# Designing a minibinder for a bacterial DUF1330 domain-containing protein

The binder covered a mostly helical surface of a bacterial DUF1330 domain-containing protein, where a hydrophobic patch of proline, tryptophan and leucine lay among charged and polar side chains.

Target sequence: MSVYVMTEAVVHDVEAYEKYKAQAPQYVARHGGEYCCRGGAVDVLVGDWRPERIVMLKFPSREAYEAFISDPDYKPWKELRESLTTIKTQVILEGV

The starting design was a 77-residue minibinder that met this surface mainly through two helices.

Starting sequence: MSKYRAKKKENGIWVVIDAEGNEYIVDKDQQISAEVAFASFPRVKKHHPEKYKDFETAEDFIAYLFEDMVEEAKAAQ

Predicted starting complex, target first:
């Protein structure tokens, strides 16, 4: 069963974060993942939520996602992402 | 705080150094992540002061990023 991972973040160092963005897709793809949204425009239709940046990933299973985030080759980039941002919200959503 | 140290050698290559002084070369494909960490550390500490309060230098942060690489290499000995 596919899972979607939504991350809302505020970016503190745009230049460094762009370097992370250039490197991250290879690790997502390695584990069967794909980007559904990657920092595109957000139009809030109802409510007072005002996110700065939203990324949504899709993985074929929860296990594939877990393999991705625990990949030793990805770990330095994962730590950098977390250090260059403040993560406001992160959820895993069950797919159909 | 990592128990290891990091430094950029004269040839431009980042290494991590264990307590005994043994050097472990950061993998070639990860050298750019060490460079990003070095350049970004002042802003990283500014925006996450409690998380990185025990890190005094960018080298401290880099040692932390690669400590598992060293642990794996030592376990293989």

Each trial made one or more substitutions in the baseline, the best design up to that point. All structures and outcomes here were computed predictions, not laboratory measurements.

## Trial 1: H47K and A75L

Binder H47, in helix 1, rested against target H12, while A75, in helix 2, had no steady contact. Together, H47K and A75L did not appreciably alter predicted affinity, and neither was kept.

K47 still met H12, and L75 made no steady contact. Elsewhere the binder gained some contacts, including a salt bridge to target K75, and lost others at target D13 and S83, changes that may have offset each other.

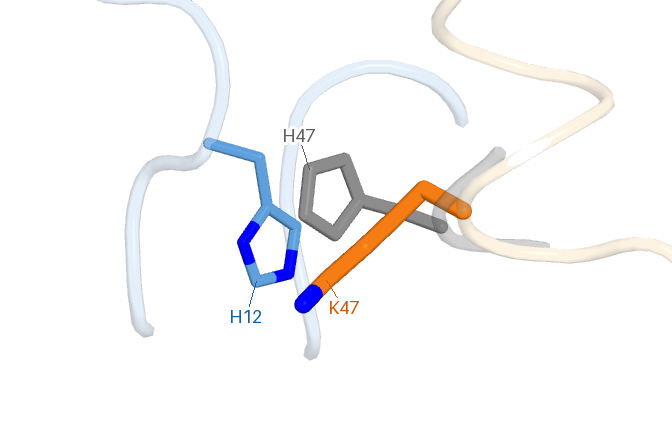
H47K beside target H12, with the old side chain gray, the new one orange and the target residue blue. Here and below, any dashes link polar atoms that lie close in one sampled model; the text follows the consensus of the predictions, so the two can differ.

## Trial 2: I32L and H47R

In binder helix 1, I32 lay against target W77 and H47 against target H12. Versus the baseline, the variant with I32L and H47R was predicted to be the stronger binder, and it became the new baseline.

L32 kept W77 and also reached target Q23, while R47 stayed on H12. Binder Q30 gained a hydrogen bond to target Y27 and binder L65 met target P76, although some contacts with target D13 and S83 lapsed. Leucine's shape may have fitted better beside W77, but neither substitution was tested alone.

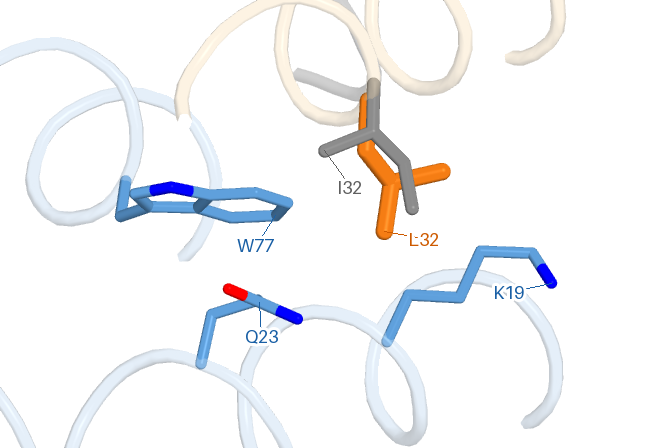
I32L with target K19, Q23 and W77.

## Trial 3: E67I and E72Y

In binder helix 2, E67 formed a salt bridge with target K75, and E72 grazed target P72. The binder bearing E67I and E72Y was predicted to engage the target about as tightly as the baseline, which stayed in place.

Neither new side chain made a lasting contact. The salt bridge seemed dispensable, perhaps because binder D68 also paired with K75.

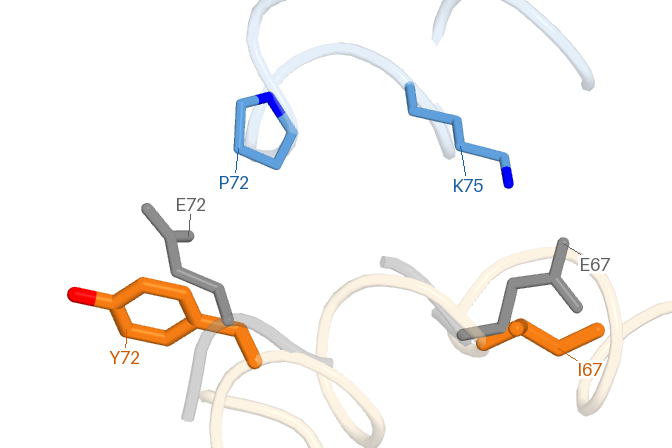
E67I and E72Y with target P72 and K75.

## Trial 4: Q30L

Binder Q30, in helix 1, hydrogen-bonded to target Y27, W77 and the backbone of D73, and touched P76. The Q30L variant was expected to keep roughly the affinity of the baseline and was not adopted.

L30 leaned on D73 without those hydrogen bonds, and binder L32 lost target Q23. The contacts did not explain why these losses cost so little.

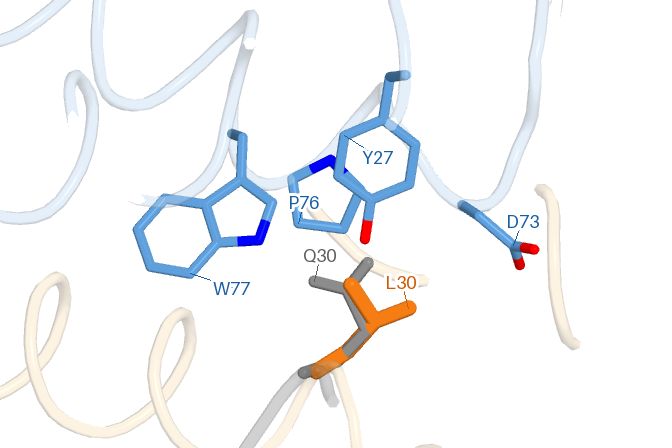
Q30L with target Y27, D73, P76 and W77.

## Trial 5: Y64R

Binder Y64, in helix 2, lay against target E79 and hydrogen-bonded to it. Carrying Y64R, the binder was essentially unchanged in predicted binding, so tyrosine stayed.

R64 formed a salt bridge with E79 but brought its positive charge close to target K75. Attraction and repulsion may have cancelled, a common difficulty where opposite charges are neighbors on a target.

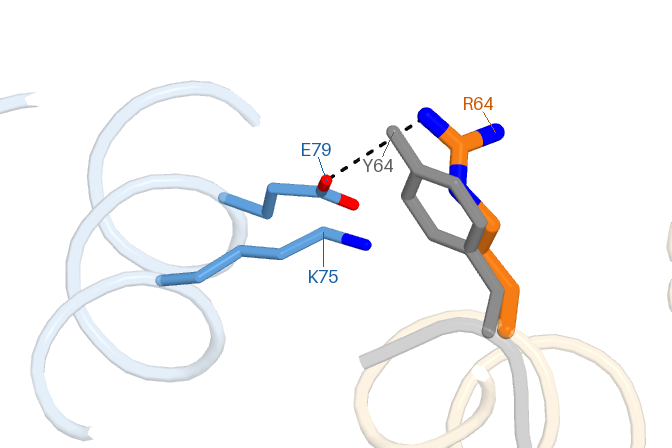
Y64R with target K75 and E79.

## Trial 6: V44T

Binder V44, in helix 1, touched target S83. The V44T substitution left computed affinity about the same and was not carried forward.

Threonine, similar to valine in shape, preserved the contact and added a hydrogen bond to the S83 backbone, as did binder R47. Polar groups must shed water to form such bonds, which may have consumed the benefit.

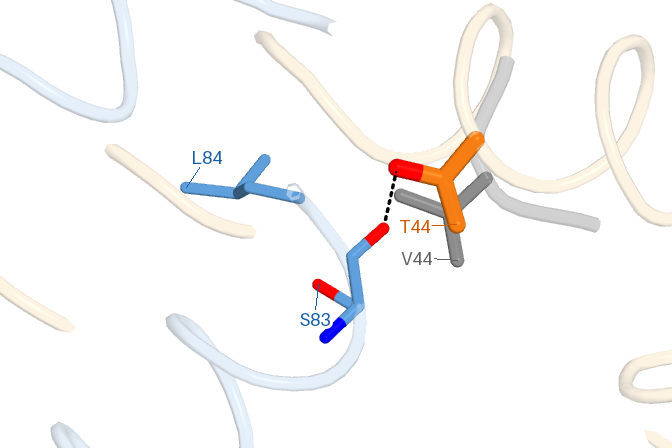
V44T with target S83 and L84.

## Trial 7: F61Y and L65P

In binder helix 2, F61 contacted target S83, and L65 sat against target P76 and E79. Versus the baseline, the variant with F61Y and L65P was predicted to be a far weaker binder and was dropped.

It could not be placed reliably on the target, so its contacts were unknown. Proline lacks the backbone hydrogen needed within a helix and plausibly disrupted helix 2, though a contribution from F61Y could not be excluded.

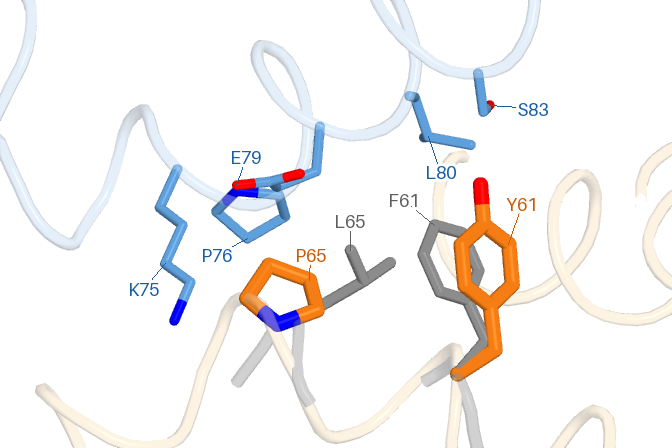
L65P and F61Y laid onto the earlier design's pose, with target K75, P76, E79, L80 and S83.

## Trial 8: S33L

Binder S33, a small polar residue in helix 1, touched target W77. The binder bearing S33L was predicted to engage the target more tightly than the baseline and replaced it.

L33 spanned target P76, W77 and L80, while binder D68 lost its packing against target K75. The gain probably came from covering the hydrophobic patch with a nonpolar side chain large enough to reach across it.

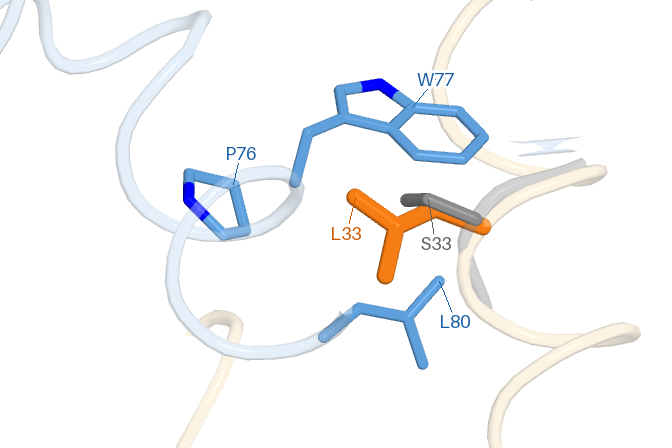
S33L with target P76, W77 and L80.

## Trial 9: D29E

Binder D29, in helix 1, had no consistent partner on the target. The D29E variant was expected to retain about the baseline's affinity and was set aside.

The longer side chain carried the same charge and only brushed target W77, apparently too lightly to matter.

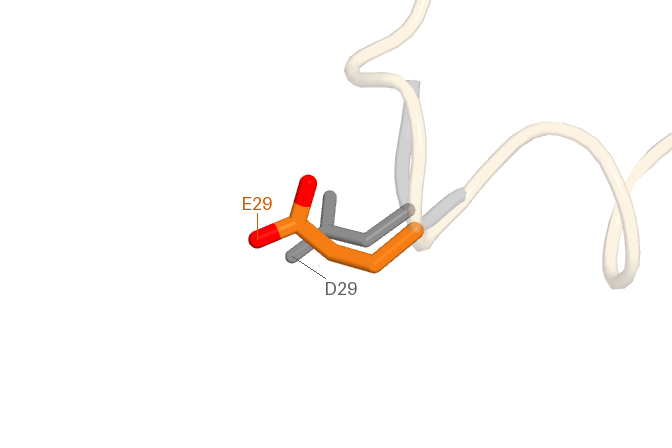
D29E, with no target residue near enough to be drawn.

## Trial 10: E72A

Binder E72, in helix 2, made only glancing contact with target P72. Carrying E72A, the binder was level with the baseline in predicted binding, and glutamate was retained.

A72 had no stable contact. As in trial 3, this position seemed to contribute little to the interface.

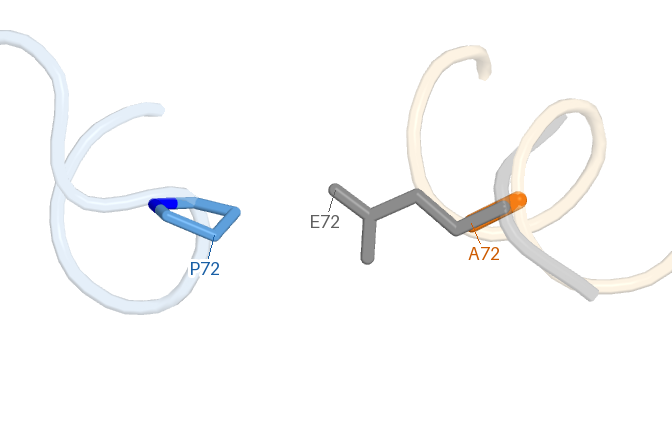
E72A with target P72.

## Trial 11: Q30L and L33M

Binder Q30 hydrogen-bonded to target Y27, W77 and the D73 backbone, while L33, a helical turn away, covered target P76, W77 and L80. Together, Q30L and L33M greatly decreased predicted affinity and were discarded.

L30 merely rested on W77, M33 reached P76 and W77 but not L80, and binder L32 lost target Q23 and W77. The cluster around the tryptophan appeared to loosen, though this trial alone could not apportion the loss.

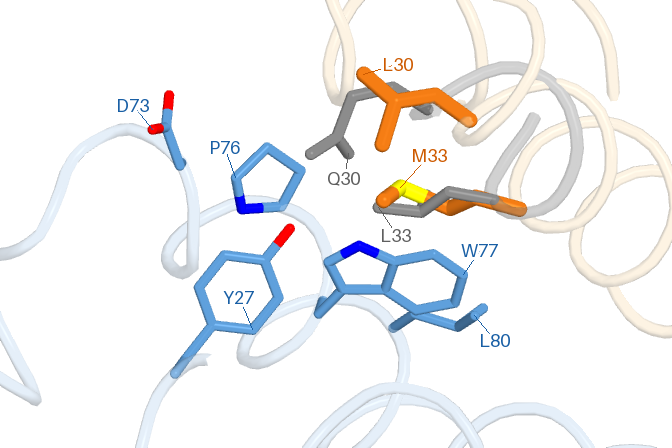
L33M and Q30L with target Y27, D73, P76, W77 and L80.

## Trial 12: K7R

Binder K7, in strand 1, made no steady contact with the target. Versus the baseline, the K7R variant was predicted to be about an equally good binder and was not kept.

R7 found no partner either, so exchanging one positive side chain for another here probably left the interface undisturbed.

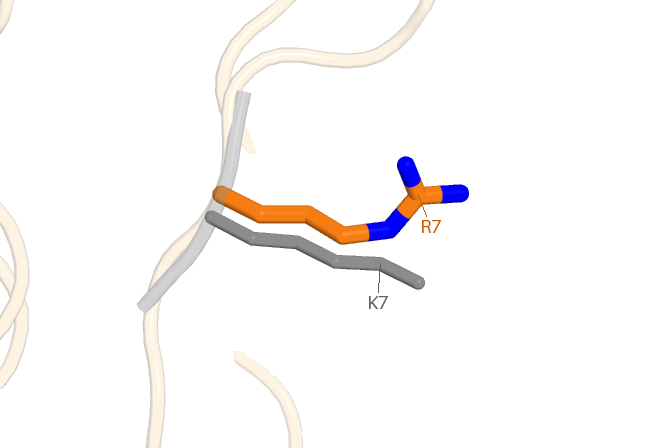
K7R, with no target residue near enough to be drawn.

## Trial 13: A39E and F66M

Binder A39, in helix 1, had no regular contact, while F66, in helix 2, lay on target P76. The binder bearing A39E and F66M was modelled as engaging the target about as tightly as the baseline, which stood.

E39 came near the like charge of target E15, and M66 no longer held P76. The pair may have been tolerated because water screened the charges and binder L33 and L65 still covered P76.

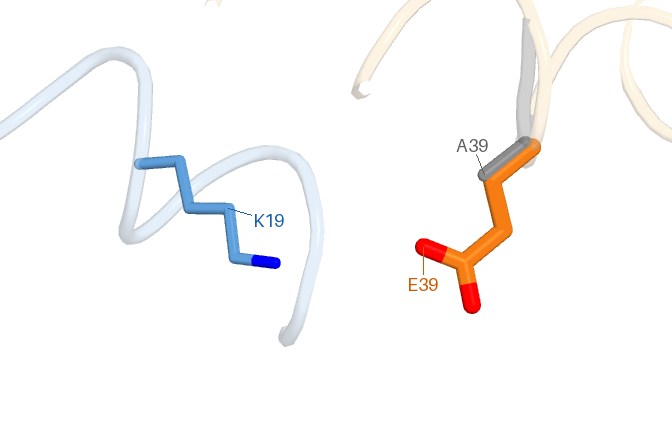
A39E with target K19.

## Trial 14: Q30L and E72A

Binder Q30 made hydrogen bonds to target Y27, W77 and the D73 backbone, and binder E72 skimmed target P72. The variant with Q30L and E72A was predicted to lose affinity and was rejected.

L30 offered only packing against W77, and A72 had no steady contact. Since E72A alone was neutral on this baseline, Q30L was the likelier cause. Yet Q30L had been tolerated in trial 4, before S33L, suggesting that the value of glutamine's hydrogen bonds depended on the neighboring side chains.

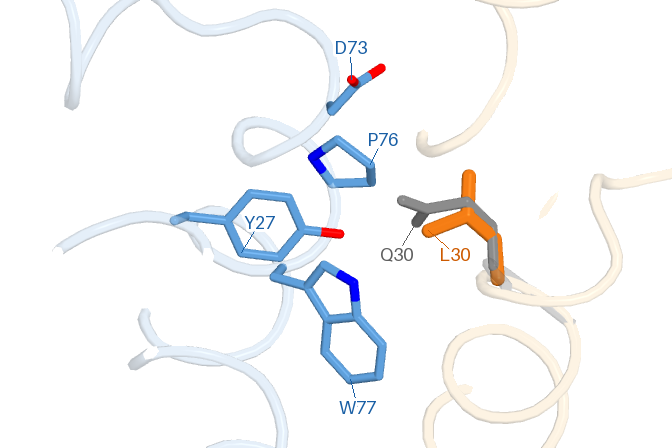
Q30L with target Y27, D73, P76 and W77.

## Trial 15: L33M

Binder L33 lay across target P76, W77 and L80. Carrying L33M alone, the binder was severely impaired in predicted binding, and leucine stayed.

M33 kept P76 and W77 but lost L80, which serine had also failed to reach. Branched leucine probably fitted the patch better than slender, flexible methionine. This substitution could by itself have accounted for the large loss in trial 11.

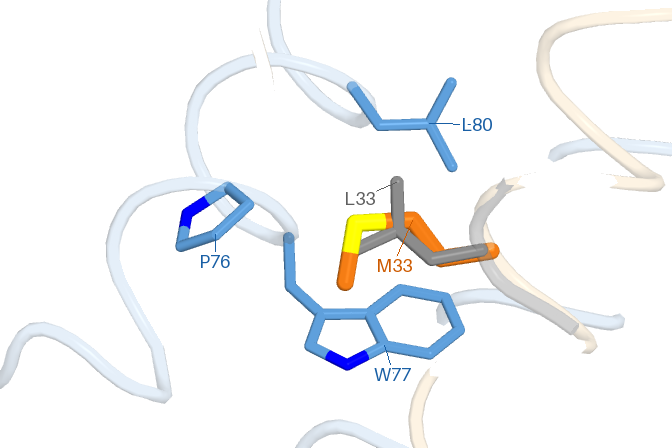
L33M with target P76, W77 and L80.

## Trial 16: S40A

Binder S40, in helix 1, lightly touched target D13, A16, L80 and L84. The S40A substitution decreased predicted affinity and was not adopted.

A40 still grazed D13, A16 and L84, but no longer L80. The serine hydroxyl may have filled a small gap, although such faint contacts did not fully explain the loss.

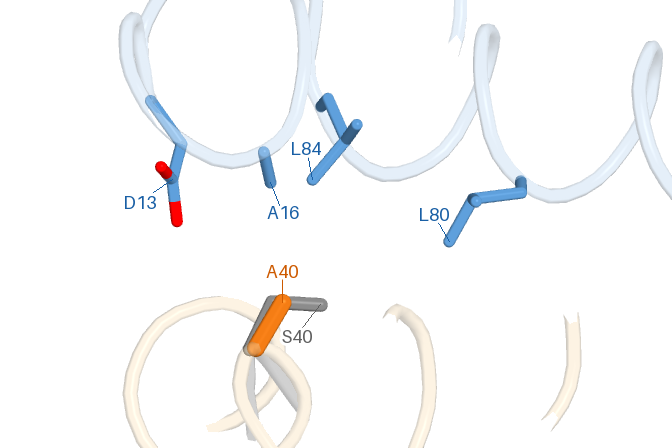
S40A with target D13, A16, L80 and L84.

## The final design

The best design was the baseline established in trial 8, carrying I32L, S33L and H47R. It was predicted to bind better than the starting design, and its interface was modelled with confidence.

Final sequence: MSKYRAKKKENGIWVVIDAEGNEYIVDKDQQLLAEVAFASFPRVKKRHPEKYKDFETAEDFIAYLFEDMVEEAKAAQ

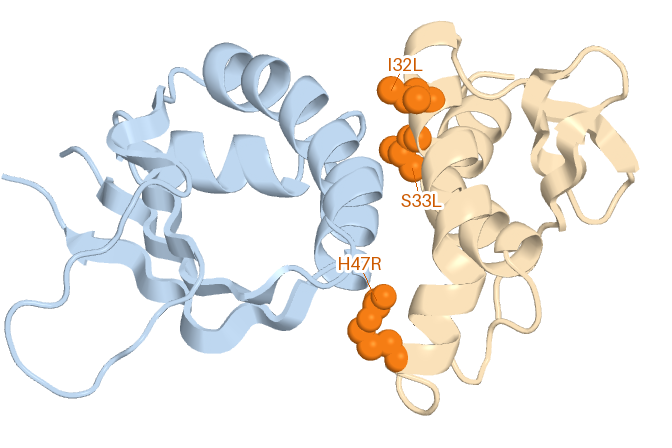
The final complex, with the target pale blue, the binder pale orange and the I32L, S33L and H47R side chains as orange spheres.

## What this target wants from a binder

The predictions favored close nonpolar coverage of target P76, W77 and L80, best supplied by leucine at binder position 33. Beside it, they favored Q30 for hydrogen bonds to target Y27, W77 and the D73 backbone, and farther along helix 1 they preferred serine to alanine at position 40. Binder L32, on target Q23 and W77, and R47, on target H12, were favored as a pair.

The modelled interface also included nonpolar binder V36 against target A16, K19 and L80, and salt bridges from binder R43 and D68 to target D13 and K75, though these binder positions were never varied. Large aromatic or aliphatic side chains at binder positions 61, 64 and 65 lined target S83, E79 and P76.

Substitutions at the edge of the interface, and added polar contacts at binder positions 44 and 64, brought no predicted gain. The predictions argued against methionine at binder position 33, leucine at 30 once L33 was present, alanine at 40, and the pairing of F61Y with L65P, most plausibly because it put a proline inside an interface helix.